The target is a DUF4097 family beta strand repeat-containing protein from Bacillus, possibly a single domain of it.

Target sequence: MNYKTTSGDIDLLQDNQNEEIDIVTTSGSVSVEYQKEPASLAVDFQADSGDASVNLDQILYKEKSEHRIVGYVGDSGISNHLKVRTTSGDIELN

Starting nanobody, numbered sequentially along its chain: QVQLQESGGGLVQAGGSLRLSCAASGNISSVKQFGWYRQAPGKEREFVAGINRGGTLYADSVKGRFTISRDNAKNTVYLQMNSLKPEDTAVYYCAALTRSPRGDYWGQGTQVTVSS

Co-folded model of the target and the binder:
Amino acid sequence: MNYKTTSGDIDLLQDNQNEEIDIVTTSGSVSVEYQKEPASLAVDFQADSGDASVNLDQILYKEKSEHRIVGYVGDSGISNHLKVRTTSGDIELN
Amino acid sequence: QVQLQESGGGLVQAGGSLRLSCAASGNISSVKQFGWYRQAPGKEREFVAGINRGGTLYADSVKGRFTISRDNAKNTVYLQMNSLKPEDTAVYYCAALTRSPRGDYWGQGTQVTVSS
Repeated sequence: MNYKTTSGDIDLLQDNQNEEIDIVTTSGSVSVEYQKEPASLAVDFQADSGDASVNLDQILYKEKSEHRIVGYVGDSGISNHLKVRTTSGDIELN
Repeated sequence: QVQLQESGGGLVQAGGSLRLSCAASGNISSVKQFGWYRQAPGKEREFVAGINRGGTLYADSVKGRFTISRDNAKNTVYLQMNSLKPEDTAVYYCAALTRSPRGDYWGQGTQVTVSS
């Protein structure tokens, strides 16, 4: 699944299984919420001028800074991928 | 606030072992992950290992040689480093990562030097 917008916020409710999600926006915030916390997920966020955050209890971070998150839920056999990039907005995963 | 104090660094020959310790105190309930990072002279700080309630994560360069663990009774995080190589030479930092984008805590660092 690929989502692209130039302006406007993206709010995604996801019931994930074996999904690759790629979201790119220029001037909007992105909020992703899983109806059920995924057993296996790779997260890759880049918020050029905003904040990136993940509110999943099980996440393990490799990279965690104001603008950049690389992290994982579950084991090395990752079946779900969430990649989000925005130029001028926040990224939040709940 | 969270306070972190590393210990256990030193000089060791290649192939040797060291165990680093990181004693944590303060408002530890705010911490989502403890980890170890390292920085060699002239390089950016890099991830080594992380631990939370659900598991552990390792950098590829240390998998199978390093083990992170936690003693909740002592609020102490350990890094067991085996089969050390000269490229493991760095200052090792303990980190306590929170939910906040800017709310992470770092120790002072401990020097590990691996001679060939």

Everything that follows, structures and outcomes alike, is a model's prediction and has not been tested by experiment.

## Step 1: N52T and R102K

We begin with two mutations in the binder. N52, in CDR2, hydrogen-bonds to the backbone of target Q58 and I59 and rests against L60. R102, in CDR3, forms salt bridges with target D51 and E66.

The pair is predicted to bind more weakly, so the starting design remains the incumbent. Threonine keeps only the contact with target L60, and lysine holds E66 but not D51. Binder K32 gains a hydrogen bond to the backbone of target D57, but either loss could outweigh that.

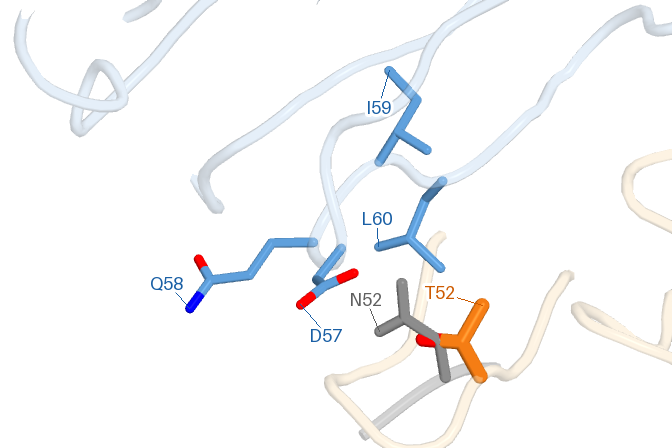
N52T beside target D57, Q58, I59 and L60, with the old side chain gray, the new one orange and the target's residues blue. Each close-up shows one of several predicted models, with close polar atoms joined by dashes; the text follows the consensus of the predictions, so the two can differ.

## Step 2: L97P

Binder L97, in CDR3, lies against Y61 and K64 on a target strand. We replace it with proline.

Predicted affinity is lower, and leucine stays. Proline still meets target Y61 but no longer K64, and new hydrogen bonds from binder Q33 and Y37 to the target backbone do not compensate. The ring is probably too short to span both residues, and may also constrain the loop.

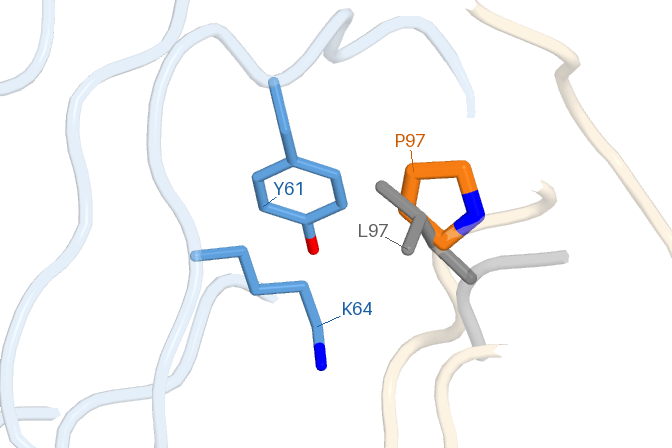
L97P with target Y61 and K64.

## Step 3: Y58H

Next, histidine replaces binder Y58, a CDR2 residue that only grazes target K62.

The prediction hardly moves, and the incumbent stands. Histidine makes no lasting contact with the target, which suggests this position contributes little.

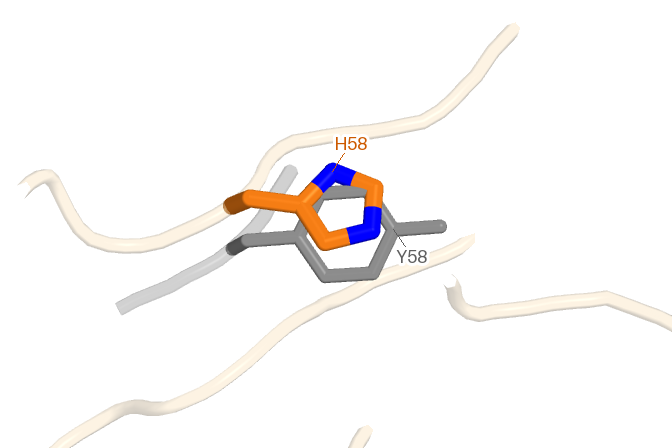
Y58H, with no target residue near enough to be drawn.

## Step 4: L57F

Its neighbor, binder L57, nestles against target L60, K62 and Y72. Here we try phenylalanine.

The variant ranks far lower and is dropped. The model cannot place it on the target with confidence, so we have no new contacts to read. Plausibly, a rigid aromatic ring is too bulky for a spot that leucine fits.

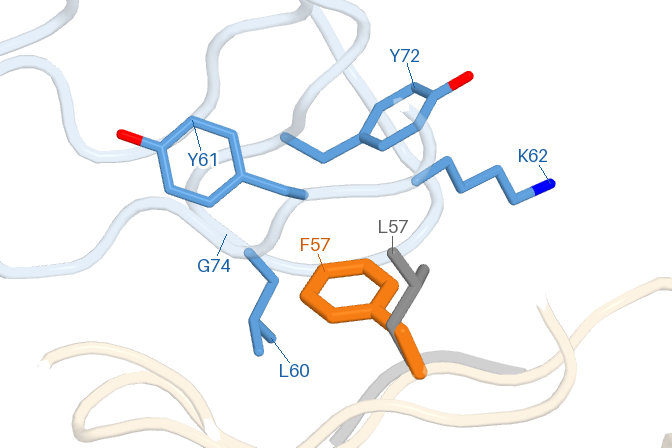
L57F, laid onto the earlier design's pose, with target L60, Y61, K62, Y72 and G74.

## Step 5: R99I

Binder R99, in CDR3, reaches a target loop, touching N55 and forming a salt bridge with D57. It becomes isoleucine.

Predicted affinity is about the same, and we keep the incumbent. Isoleucine only brushes target N55. Elsewhere, binder P101 gains a backbone hydrogen bond with target E66, while binder N52 loses its bond to Q58. The salt bridge seems dispensable, perhaps because exposed charges are nearly as well satisfied by water.

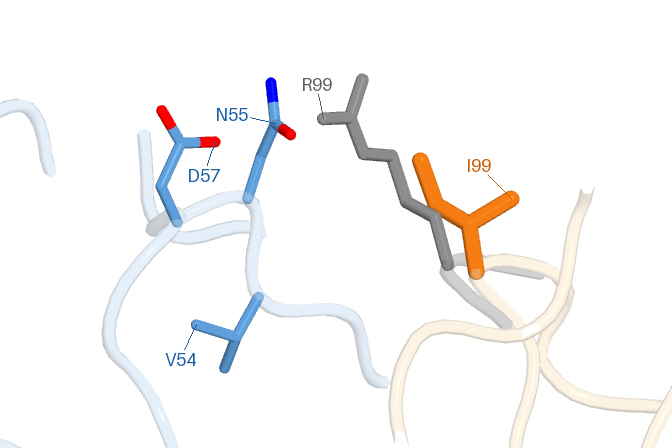
R99I with target V54, N55 and D57.

## Step 6: G54T and P101T

Two binder residues now become threonine: G54 in CDR2, which scarcely reaches target Q58, and P101 in CDR3, which sits against target D51.

The variant ranks level with the incumbent and is not adopted. T54 settles against target Q58 and T101 against S65, while binder R102 loses its salt bridge to D51 and its packing on E66. Gains and losses may simply cancel.

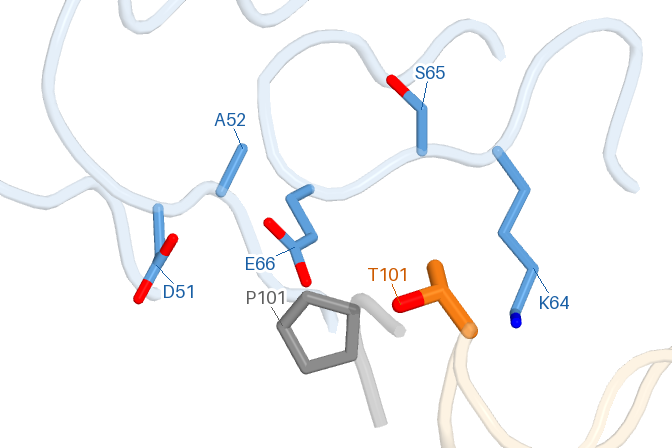
P101T with target D51, A52, K64, S65 and E66.

## Step 7: R99N

We return to binder R99, with its links to target N55 and D57, and try asparagine.

This design is predicted to bind more tightly and becomes the incumbent. N99 lies against target V54 and hydrogen-bonds to its backbone and to Y61, while binder P101 picks up target S53. A short amide, able to donate and accept hydrogen bonds, seems to suit these nearby partners in a way that neither arginine nor isoleucine does.

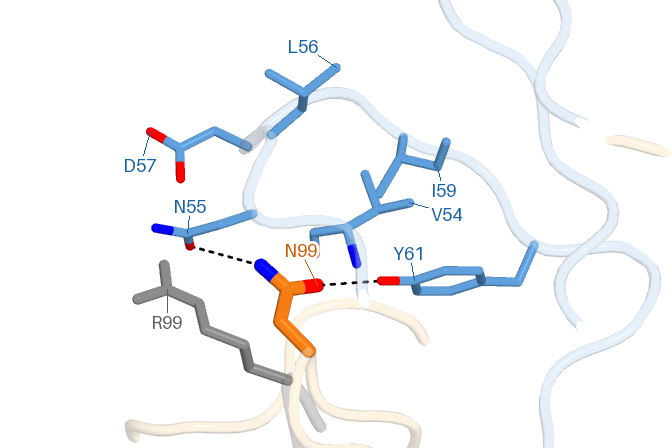
R99N with target V54, N55, D57 and Y61.

## Step 8: N99M

Now methionine replaces binder N99, the partner of target V54 and Y61.

The mutation is computed to be unfavorable, so asparagine stays. Methionine finds no stable contact, binder N52 loses its bond to target Q58, and binder P101 leaves S53. This supports the idea that the position rewards well-placed polar atoms.

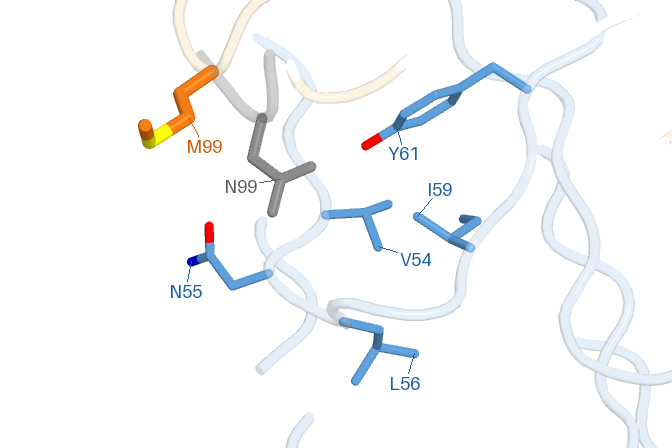
N99M with target V54, N55, I59 and Y61.

## Step 9: R102K

Here lysine is the only mutation, replacing the binder arginine that bridges target D51 and E66.

It comes out behind in the prediction, and we retain R102. Lysine preserves the charge and the pairing with target E66, but D51 is lost. Arginine's broad guanidinium group can probably engage both acids where lysine's single amine cannot.

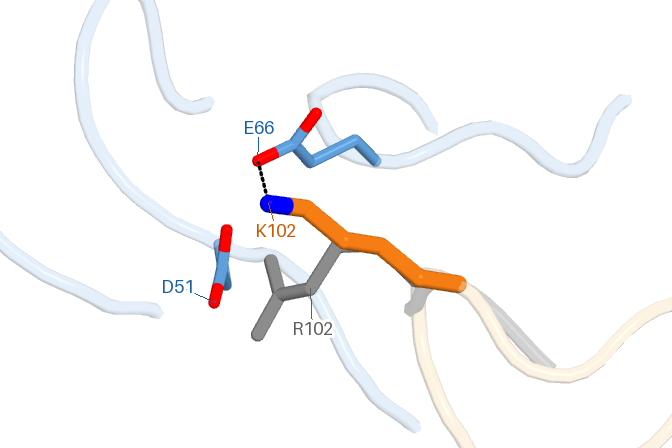
R102K with target D51 and E66.

## Step 10: G54V and N99R

Valine replaces binder G54, at the fringe of target Q58, and binder N99, bonded to target V54 and Y61, reverts to arginine.

The predicted result is a tie, leaving the incumbent in place. The valine leans on target Q58, and arginine trades asparagine's partners for N55 and D57. Binder P101 and D104 lose packing on target S53 and K64, respectively. Since arginine ranked below asparagine earlier, valine may be making up the difference, though it is not tested alone.

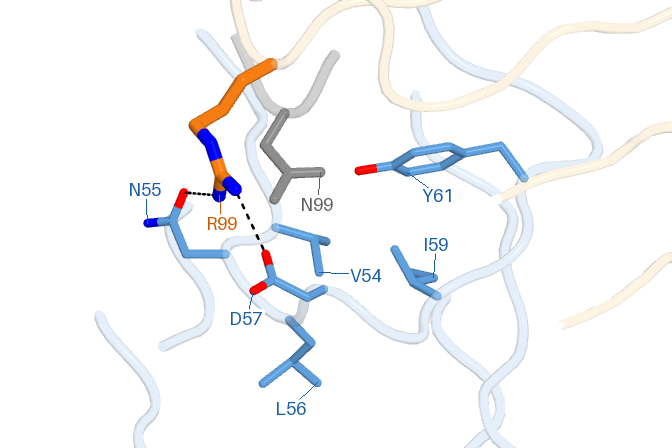
N99R with target V54, N55, D57 and Y61.

## Step 11: R102V

Binder R102, paired with target D51 and E66, now gives way to a small, uncharged valine.

Predicted affinity falls, and the mutation is discarded. Valine forms no salt bridge and hardly reaches target E66. Binder N99 also lets go of target V54 and Y61, so the arginine may help position the whole loop.

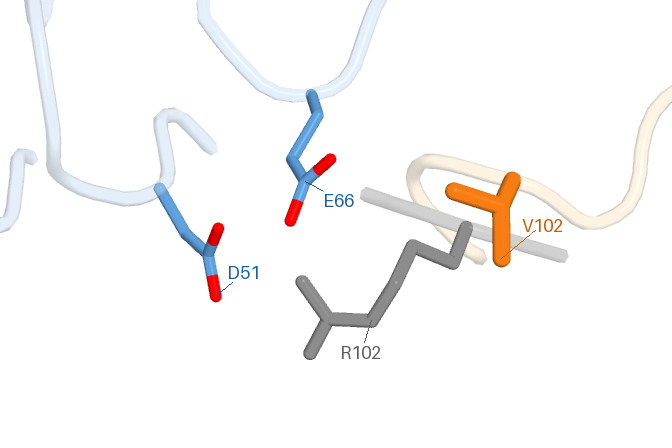
R102V with target D51 and E66.

## Step 12: R102I

We put the somewhat larger isoleucine in place of that same binder arginine, the partner of target D51 and E66.

This too ranks lower than the incumbent, which stays. Isoleucine does rest against target E66, but the salt bridges and binder N99's contacts vanish. Nonpolar contact is apparently no substitute for charge pairing here.

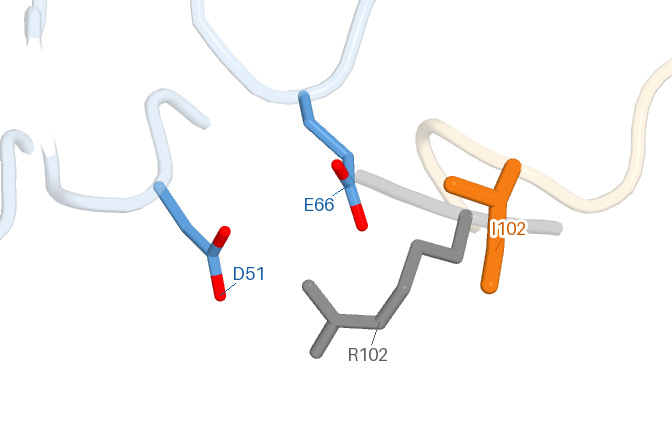
R102I with target D51 and E66.

## Step 13: I51F and R102L

Binder I51, in CDR2 and only just touching target L60, becomes phenylalanine. Binder R102, facing target D51 and E66, becomes leucine.

The pair is predicted to bind much more weakly and is set aside. F51 adds no real contact, and L102 has no steady partner. Binder N99 loses target V54, and binder Y37 shifts its hydrogen bond from the backbone of target K62 to that of Y61. The lost salt bridges probably matter, but we cannot separate their cost from that of the added ring.

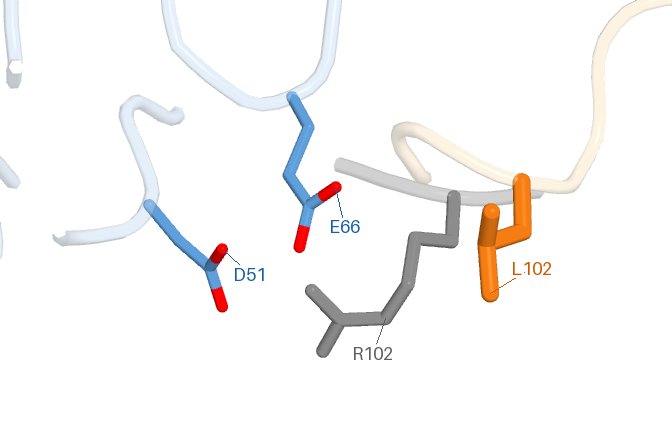
R102L with target D51 and E66.

## Step 14: G54Y

Binder G54 has no side chain and only skims target Q58. This time it becomes tyrosine.

The mutation is computed to be favorable, giving us a new incumbent. Y54 lies across target D57 and Q58, although binder N99 gives up its contacts with target V54. The broad ring likely covers loop surface that glycine left open, reaching D57 as threonine and valine did not.

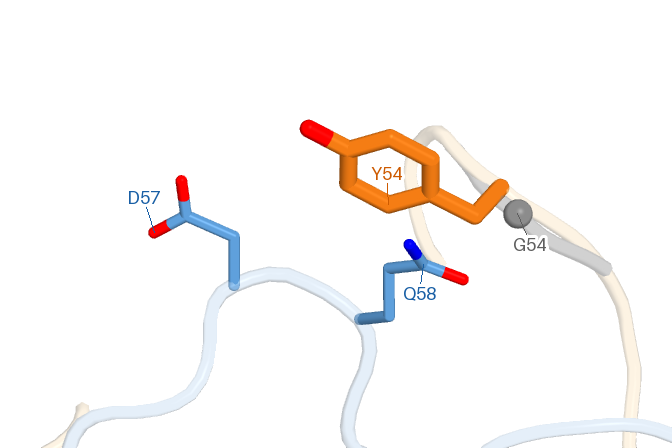
G54Y with target D57 and Q58.

## Step 15: K32H and T98S

Binder K32, in CDR1, has no consistent target contact and becomes histidine. Binder T98, in CDR3, whose backbone hydrogen-bonds to target K64, becomes serine.

Together they come out ahead in the prediction, and both enter the incumbent. H32 tucks against target D57, I59 and Y61 and hydrogen-bonds to the backbone of I59. S98 preserves the bond to target K64, while binder P101 loses a backbone bond with E66. Histidine's compact, polar ring offers a plausible explanation, but neither mutation is tested alone.

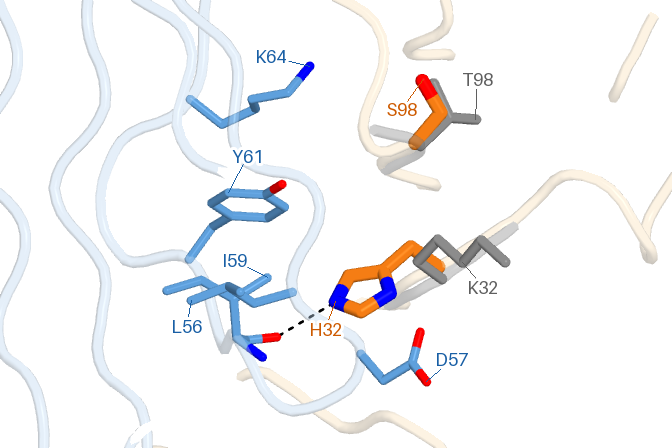
K32H and T98S with target L56, D57, I59, Y61 and K64.

## Step 16: Q33F and Y54R

Binder Q33, in CDR1, lies against target L60 and Y61 and hydrogen-bonds to the Y61 backbone. It becomes phenylalanine, while binder Y54, covering target D57 and Q58, becomes arginine.

Predicted affinity is far lower, so neither is kept. F33 retains the packing but cannot make the side-chain hydrogen bond, and R54 touches only target Q58. Binder H32 also loses target I59 and Y61. Binder Y37, N52 and S98 gain hydrogen bonds, but these apparently cannot offset the disruption, which may stem from either mutation.

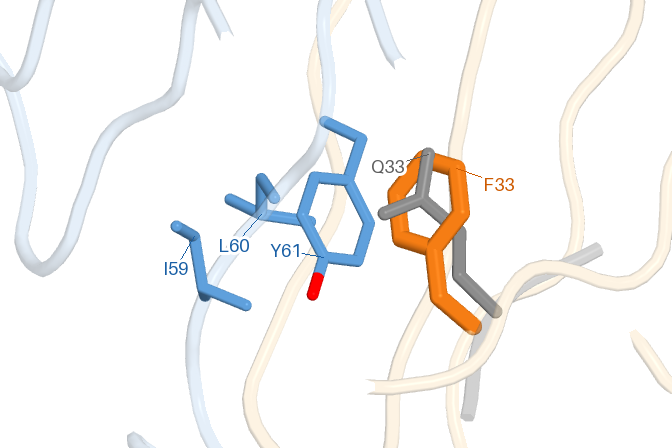
Q33F with target I59, L60 and Y61.

## Step 17: Y54T and L97E

Threonine replaces binder Y54, which spans target D57 and Q58. Glutamate replaces binder L97, which rests on target Y61 and K64.

This variant falls far behind in the prediction, and the incumbent holds. T54 keeps only target Q58, and E97 barely meets K64, forming no salt bridge. Binder N52 regains its bond to Q58, but binder S98, N99 and P101 lose contacts with target K64, Y61 and D51, respectively. A charge in leucine's place may unsettle CDR3, though the missing tyrosine could share the blame.

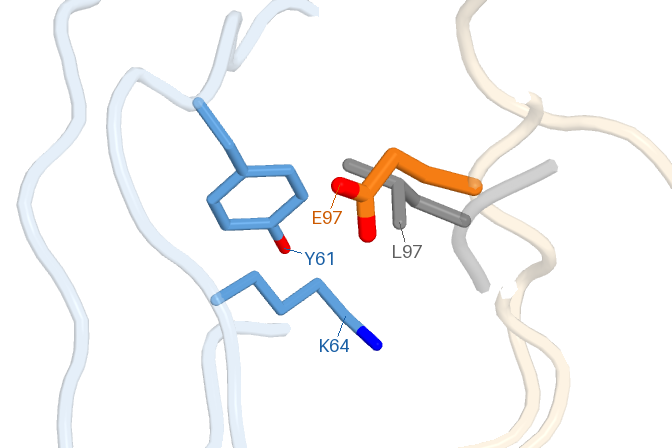
L97E with target Y61 and K64.

## The resulting design

The best design carries K32H, G54Y, T98S and R99N. It ranks far higher than the start, and the model is confident in its interface.

Final sequence: QVQLQESGGGLVQAGGSLRLSCAASGNISSVHQFGWYRQAPGKEREFVAGINRYGTLYADSVKGRFTISRDNAKNTVYLQMNSLKPEDTAVYYCAALSNSPRGDYWGQGTQVTVSS

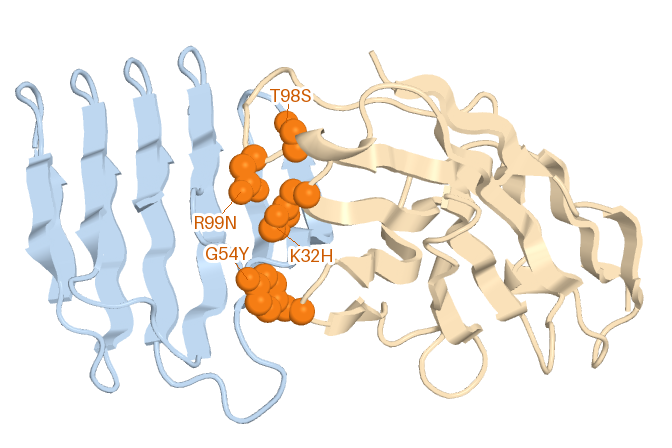
The whole final complex, with the target pale blue, the binder pale orange and the side chains that differ from the start as orange spheres.

So what does this target want? Along its stretch from D57 to K64, the predictions favor close packing combined with hydrogen bonds to exposed backbone. Binder H32, Q33, Y37 and N52 supply those bonds, while the backbone of binder S98 and S100 holds target K64, which also pairs with binder D104.

Among the binder's side chains, the predictions favor leucine at 57, against target L60 and Y72, and at 97, against Y61 and K64. They prefer tyrosine at 54, over target D57 and Q58, a short amide at 99, near Y61, and arginine at 102, between D51 and E66. Binder position 58 appears to matter little.

They argue against phenylalanine at binder 57, proline at 97, methionine at 99, and lysine or aliphatic residues at 102. Glutamate at 97 and the removal of the amides at 33 and 52 also look risky, though each appears only alongside another mutation.